# Redesigning a nanobody against a Flavobacteriaceae transposase

The surface covered by this nanobody was a largely hydrophobic face, built from helices and a terminal loop and bordered by charged side chains. It belongs to a PD-(D/E)XK nuclease family transposase from Flavobacteriaceae. All structures and binding effects described here were computed, and none was measured.

Target sequence: MTYSMLEYSKMVLKKVSFDLKLFCKELEKAISRLMPEEIEELKDWLYQFITDKPELKQSLIYIKA

Starting nanobody: QVQLQESGGGLVQPGGSLTLSCAASGYNYISLLMGWFRQAPGKENEGVAAIFVVIDLPTYADSVKGRFTISRDNAKDTVYLRMNSLKPEDTAIYYCASIAKDPDTDEVHLYWGQGTQVTVSS

Structure prediction before any mutation:
């Protein structure tokens, strides 16, 4: 395994981006294992990721019961 | 279980401002996301703004960017929606929503508040 923990966290979040509840759950896990500077980079990455991912943006606009 | 209490709604003229608040309370939960949704008469429920709590990252619907600001008071588990430059189209019932985890079961659930009316009219 050659990925940094930060790159691993991004990979996981991409895979679960289809489900807002699961995304929130995995984001909390990622934060618990990252260093402060990695968390800042993840936040910057997430800003862009949300813009680029139609399924996640749609979930934020519509919460289906 | 999480209980959500909204406040701050009311009647305001176009161009005016309002601040909504939503206090979360309950037992044995971790807040993951808190946000605001709205429903106008005869229209579908629409997301307005949300904050990813654990990373303090706000998001906004395109229709409200630049006019609305979501923020959170971590100490009180309360989110705020500051609404500026209000338009008649913003008239709706505004609902607070929360996605929270039960730390014992690791289950994640969606909770809704009762709603607060915002009316933008001359």
């Amino acid at each position: 395994m050659t990925y940094s923990m930060l790159e691993y966290s991004k990979m996981v979040l991409k895979k679960v981006s289809f489900d807002l509840k699961l995304f929130c759950k995995e984001l909390e896990k990622a934060i618990s294992r990252l260093m402060p500077e990695e968390i800042e980079e993840l936040k910057d990455w997430l800003y862009q990721f949300i813009t680029d991912k139609p399924e996640l943006k749609q979930s934020l606009i519509y919460i289906k019961a | 279980q999480v209980q959500l209490q909204e406040s701050g709604g009311g009647l305001v003229q176009p161009g005016g401002s309002l601040t909504l608040s939503c206090a979360a309370s309950g037992y044995n939960y971790i807040s993951l996301l808190m946000g605001w949704f709205r429903q106008a008469p005869g229209k579908e429920n629409e997301g307005v703004a949300a904050i990813f709590v654990v990373i303090d990252l706000p998001t906004y619907a395109d229709s409200v960017k630049g006019r609305f600001t979501i923020s959170r008071d971590n100490a009180k588990d309360t989110v705020y929606l500051r609404m500026n430059s209000l338009k008649p189209e913003d008239t709706a019932i505004y609902y607070c929503a929360s996605i929270a985890k039960d730390p014992d079961t690791d289950e994640v659930h969606l909770y809704w508040g009762q709603g607060t009316q915002v009316t933008v009219s001359s």

Residues are numbered sequentially along each chain, without an antibody numbering scheme. Each variant was built from, and compared with, the best design at that point, called the parent.

## Phe52 to Tyr and Ile55 to Ala

With Phe52 swapped to Tyr and Ile55 to Ala, the predicted grip on the target loosened sharply. In the parent, these CDR2 side chains lay on hydrophobic surface: Phe52 against target Leu20, Phe23, Cys24, Leu27, Ile50 and Leu60, and Ile55 against target Leu27, Ile31, Ile39, Leu42 and Lys43.

The variant could not be placed reliably. Burying a hydroxyl and shrinking a well-packed side chain could each have been costly, and the parent was kept.

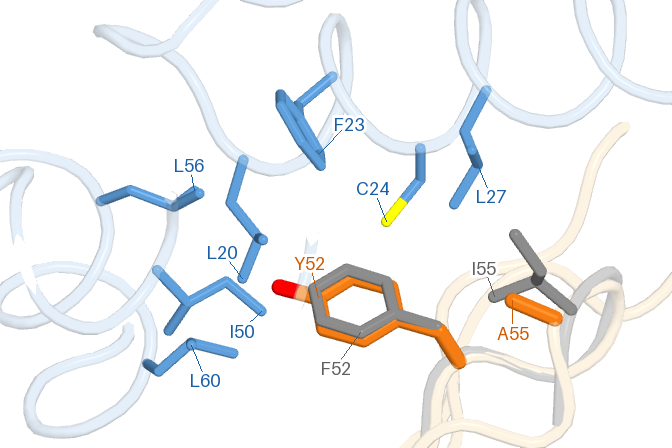
Phe52 to Tyr and Ile55 to Ala, laid onto the parent's pose, with old side chains gray, new ones orange and target residues, including Phe23, Leu27 and Ile50, blue. Dashes in these pictures mark polar contacts in a single prediction; only those that persist from model to model count as bonds in the text.

## Ile30 to Leu and Leu33 to Gly

Ile30 to Leu with Leu33 to Gly seemed strongly unfavorable to predicted binding. In CDR1, Ile30 had only grazed target Glu28, whereas Leu33 had rested on target Leu20 and Cys24. No dependable complex emerged, but glycine was the likelier culprit, since it removes packing and frees the backbone. Neither swap was retained.

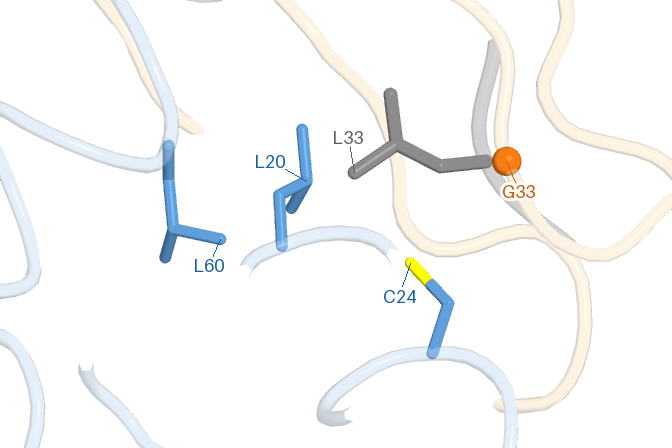
Leu33 to Gly, beside target Leu20, Cys24 and Leu60.

## Ile30 to Phe and Leu57 to Phe

After Ile30 to Phe and Leu57 to Phe, the nanobody was expected to bind more loosely. Its Phe30 met target Glu28, and Phe57 kept target Leu46 and Tyr47 while trading Lys43 for Ile50. Nearby, binder Ile55 lost target Ile39 and Leu42, and binder Asp56 lost its backbone hydrogen bond to target Lys43. The larger ring may have displaced CDR2. The parent stood.

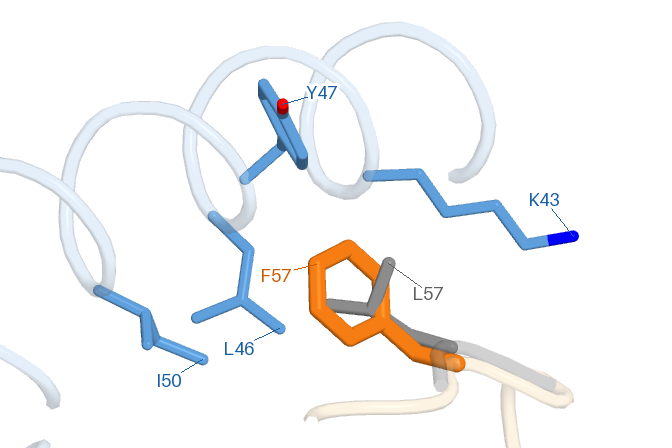
Leu57 to Phe, among target Lys43, Leu46, Tyr47 and Ile50.

## Ile30 to Gln, Leu57 to Thr and Thr59 to Lys

With Ile30 to Gln, Leu57 to Thr and Thr59 to Lys, computed affinity came out far behind the parent's. Binder Leu57 had covered target Lys43, Leu46 and Tyr47, while binder Thr59 had brushed target Ile50 and Leu60. The new binding geometry was uncertain, but polar and charged groups plausibly suited this oily patch poorly. The variant was dropped.

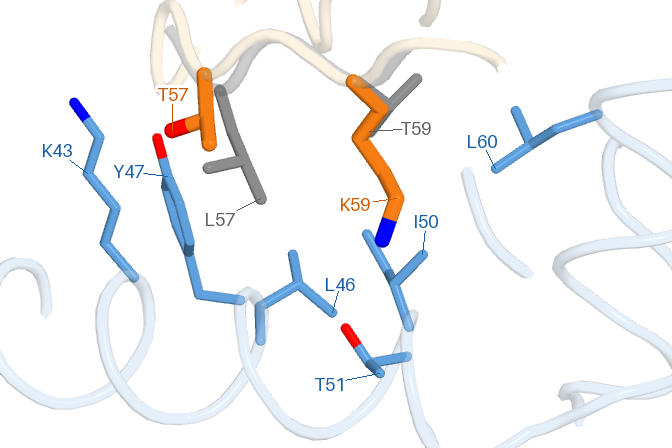
Thr59 to Lys and Leu57 to Thr, laid onto the parent's pose near target Leu46, Tyr47, Ile50 and Leu60.

## Leu57 to Tyr and Val108 to Arg

The modelled grip weakened greatly with Leu57 to Tyr and Val108 to Arg, and neither was kept. Val108, in CDR3, had lain against target Lys21 and Lys25, where arginine might be repelled. Tyrosine might also have crowded CDR2, although no trustworthy pose was available to check either idea.

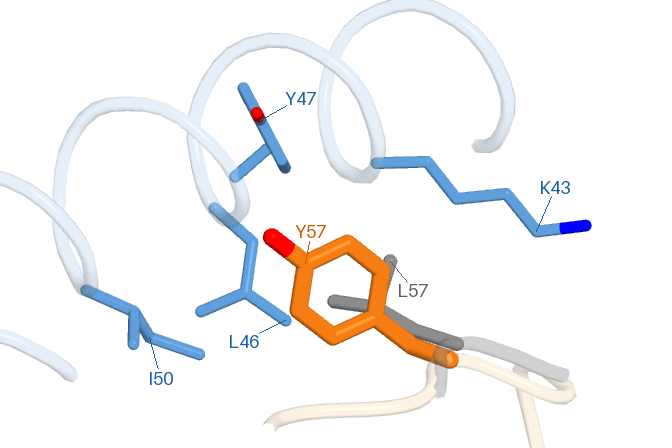
Leu57 to Tyr, with target Lys43, Leu46, Tyr47 and Ile50.

## Phe52 to Leu and Asp106 to Gly

Placed in the parent, Phe52 to Leu and Asp106 to Gly appeared highly unfavorable to computed binding. Binder Leu52 reached only target Phe23 and Leu27. Binder Gly106 kept a backbone hydrogen bond to target Lys25 but gave up the salt bridge and packing, and binder Ile55 and Asp56 also lost contacts. Either swap could have been responsible, and the variant was set aside.

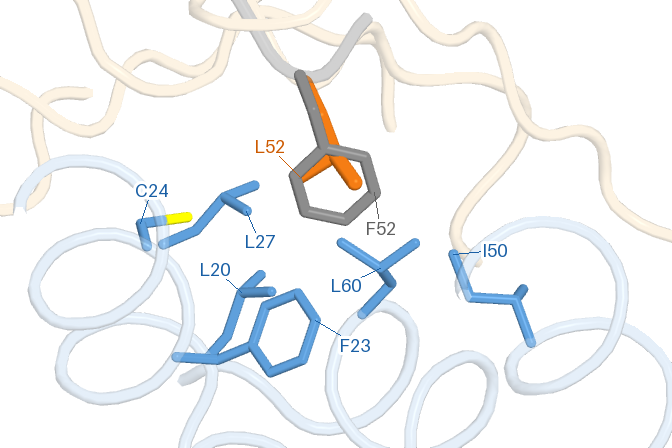
Phe52 to Leu, with target Leu20, Phe23, Cys24, Leu27, Ile50 and Leu60.

## Leu32 to Ile and Thr59 to Asp

After Leu32 to Ile and Thr59 to Asp, binding was predicted to be looser, so the parent remained. Binder Ile32 still touched target Cys24 and Glu28, while Asp59 brought a carboxylate against target Leu60, probably at a cost in lost hydration. Despite gains elsewhere, binder Phe52, Val54 and Ile55 each lost some packing.

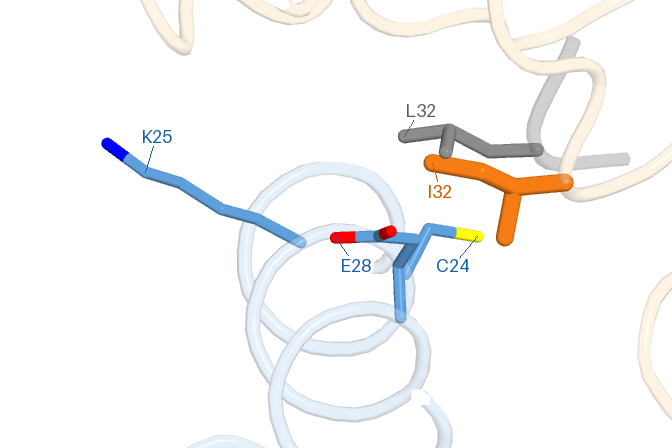
Leu32 to Ile, beside target Cys24, Lys25 and Glu28.

## Leu32 to Arg, Ile55 to Thr and Leu110 to Phe

The variant combining Leu32 to Arg, Ile55 to Thr and Leu110 to Phe fell far behind in predicted affinity and was discarded. Binder Leu32 had contacted target Cys24 and Glu28, and binder Leu110 had contacted target Ile63. Threonine may have filled the hydrophobic site of Ile55 poorly, but without a credible complex the cause stayed open.

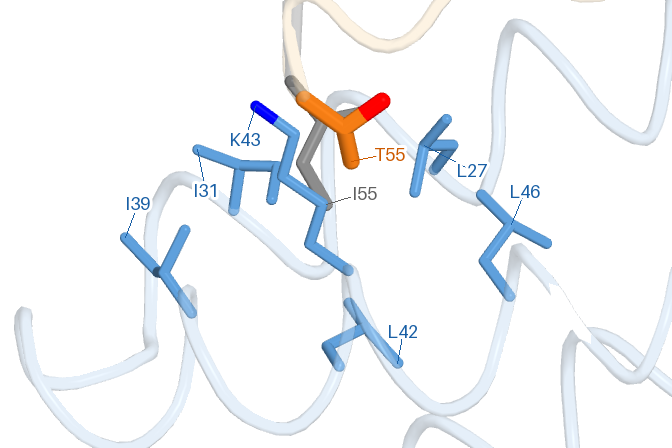
Ile55 to Thr, laid onto the parent's pose among target Leu27, Ile31, Ile39 and Leu42.

## Phe52 to Gly and Thr59 to Val

With Phe52 to Gly and Thr59 to Val, the computed grip slackened severely, and no reliable pose was found. Glycine removed the ring that had spanned target residues such as Phe23, Leu27 and Ile50. This probably mattered more than the modest change at the lightly engaged binder position 59. The parent was retained.

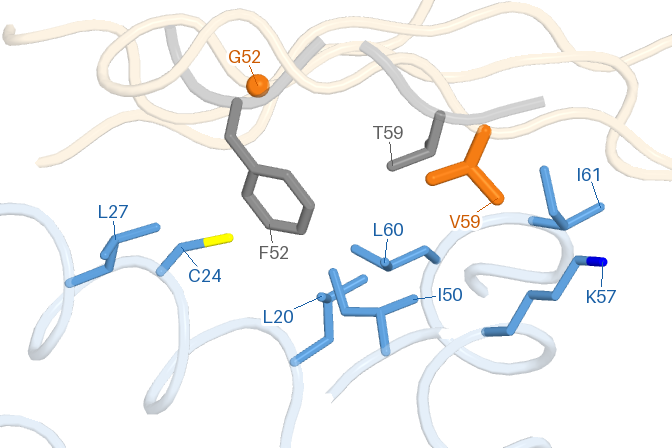
Phe52 to Gly and Thr59 to Val, near target Leu27, Ile50, Leu60 and Ile61.

## Ala97 to Tyr, Pro103 to Leu and Asp104 to Arg

Together, Ala97 to Tyr, Pro103 to Leu and Asp104 to Arg seemed favorable to predicted binding. None of these CDR3 positions had made steady contact before. Tyr97 now reached Ile63 in the target's loop, which binder Trp112 ceased to touch, while binder Leu103 and Arg104 stayed unengaged. The ring's longer reach was the simplest explanation, though it was not tested alone. This variant became the parent.

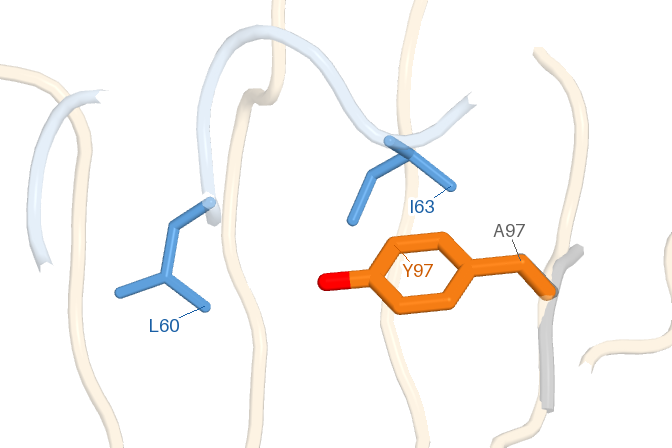
Ala97 to Tyr, beside target Leu60 and Ile63.

## Phe52 to Leu and Asp56 to Gly

After Phe52 to Leu and Asp56 to Gly, the nanobody was expected to bind tighter, and both swaps were carried forward. Its Leu52 touched target Leu27 and Leu60, and Gly56 preserved the backbone hydrogen bond to target Lys43. Binder Leu33, Ala50 and Thr59 gained target Leu60, Ile61 and Lys57, respectively, although binder Gly47 and Ile55 lost backbone hydrogen bonds.

Leu52 had earlier appeared in a much poorer variant, so its effect evidently had to be read in context. Here the binder retained Asp106 and carried Tyr97, and glycine may have helped CDR2 settle around the smaller side chain.

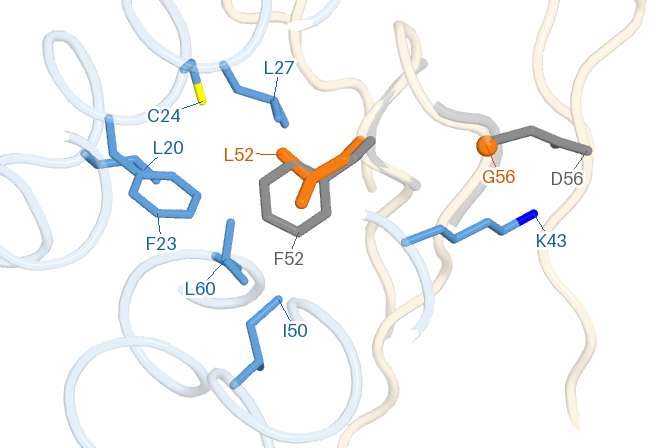
Phe52 to Leu and Asp56 to Gly, near target Phe23, Leu27, Lys43 and Leu60.

## Leu33 to Ile, Leu52 to Tyr and Gly56 to Glu

With Leu33 to Ile, Leu52 to Tyr and Gly56 to Glu, modelled affinity trailed the new parent's by a wide margin. Both binder leucines had leaned on target Leu60 and nearby hydrophobic residues. As with the earlier Tyr52 variant, no convincing pose emerged, hinting that a hydroxyl was unwelcome there, though other swaps accompanied it each time. The parent was unchanged.

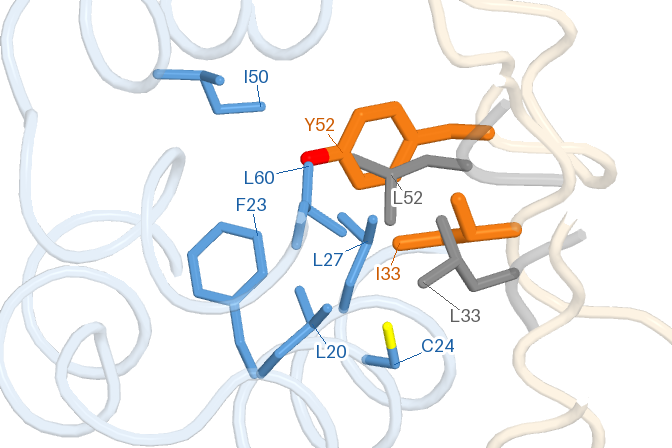
Leu52 to Tyr and Leu33 to Ile, near target Leu20, Cys24, Leu27 and Leu60.

## Leu32 to Tyr and Val54 to Pro

The predicted grip loosened greatly with Leu32 to Tyr and Val54 to Pro, and both were rejected. Binder Tyr32 added contact with target Lys25, but Pro54 lacked valine's contact with target Leu27. Binder Leu33 also left target Cys24, and binder Val108 left target Lys25. Proline may have distorted CDR2, or tyrosine may have pushed its neighbors aside.

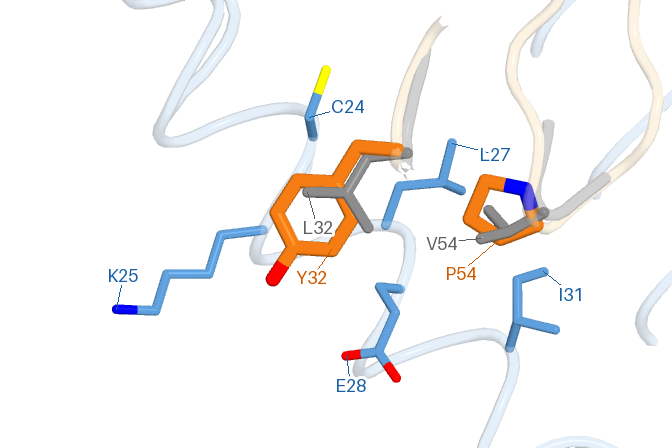
Leu32 to Tyr and Val54 to Pro, along target Cys24, Lys25, Leu27, Glu28 and Ile31.

## Leu32 to Pro, Leu33 to Ile and Leu110 to Met

Leu32 to Pro, Leu33 to Ile and Leu110 to Met appeared very unfavorable to modelled binding and were not kept. The adjacent CDR1 leucines had together covered target Leu20, Cys24, Glu28 and Leu60. Proline beside a beta-branched residue could have reshaped that stretch, but the complex was too uncertain to tell.

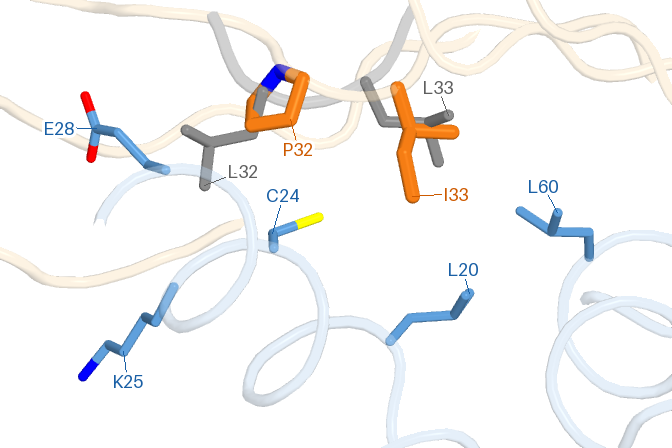
Leu33 to Ile and Leu32 to Pro, near target Leu20, Cys24, Glu28 and Leu60.

## Gly56 to Asp, Tyr97 to Phe and Asp106 to Thr

After Gly56 to Asp, Tyr97 to Phe and Asp106 to Thr, the nanobody was predicted to bind far more loosely. Its Phe97 still met target Ile63 but lacked the hydroxyl that, in this parent, hydrogen-bonded to the backbone of target Leu60 and Ile61. Binder Thr106 lost the salt bridge to target Lys25, and binder Asp56 scarcely reached target Lys43. Any of these polar losses could have contributed. The parent stayed.

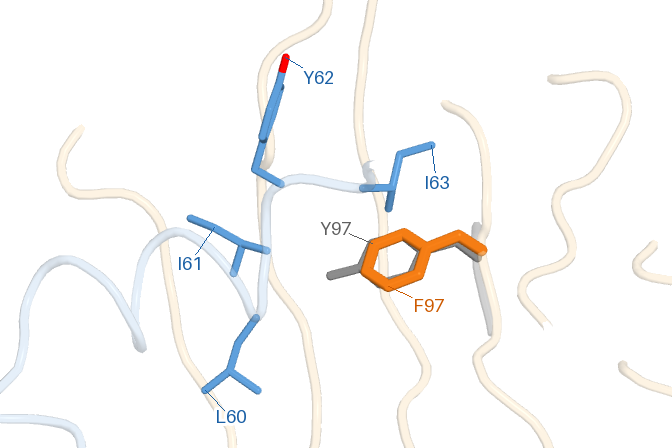
Tyr97 to Phe, beside target Leu60, Ile61, Tyr62 and Ile63.

## His109 to Tyr and Leu110 to Thr

With His109 to Tyr and Leu110 to Thr, computed affinity came out ahead of the parent's, and both were adopted. Binder Tyr109 just brushed target Lys21, where histidine had made no steady contact, and Thr110 maintained leucine's contact with target Ile63. The binder's framework Phe37 gained target Tyr62. These small changes did not clearly explain the improvement.

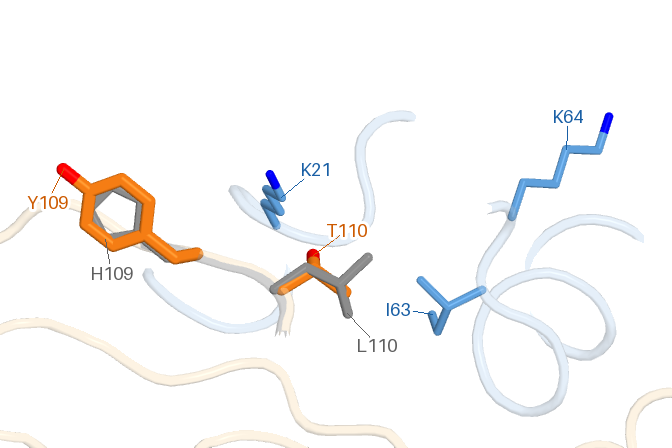
Leu110 to Thr and His109 to Tyr, near target Lys21, Ile63 and Lys64.

## The final design and what the target wants

The best design carried Phe52 to Leu, Asp56 to Gly, Ala97 to Tyr, Pro103 to Leu, Asp104 to Arg, His109 to Tyr and Leu110 to Thr. Its predicted binding was far better than the starting nanobody's, and its interface was modelled with confidence.

Final nanobody: QVQLQESGGGLVQPGGSLTLSCAASGYNYISLLMGWFRQAPGKENEGVAAILVVIGLPTYADSVKGRFTISRDNAKDTVYLRMNSLKPEDTAIYYCYSIAKDLRTDEVYTYWGQGTQVTVSS

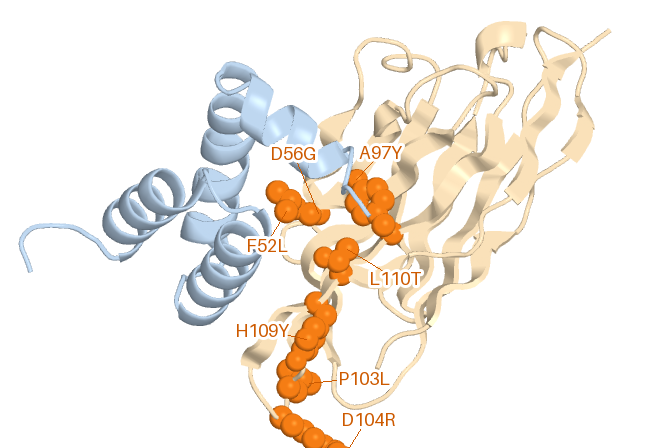
The final complex, with the target pale blue, the binder pale orange and side chains that differ from the start as orange spheres.

The predictions favored a hydrophobic center of moderately sized side chains. Binder Leu32 and Leu33 covered the region around target Cys24, while binder Leu52, Val54, Ile55 and Leu57 covered the face bearing target Leu27, Ile31 and Leu46. Glycine at binder position 56 sufficed for a backbone hydrogen bond to target Lys43.

Around that center, the favored designs had matched polar partners. Binder Asp62, Lys101 and Asp106 formed salt bridges with target Lys57, Glu28 and Lys25, respectively. Binder Tyr97 offered the target's loop both a ring and a hydroxyl, supported by binder Phe37, Asn45, Thr110 and Trp112.

Because the swaps always came in groups, advice about any one position remains an inference. The predictions argued against tyrosine or glycine at binder position 52, small side chains at 33 and 55, aromatic or polar ones at 57, charge at 59, proline at 32 or 54, and loss of the carboxylate at 106.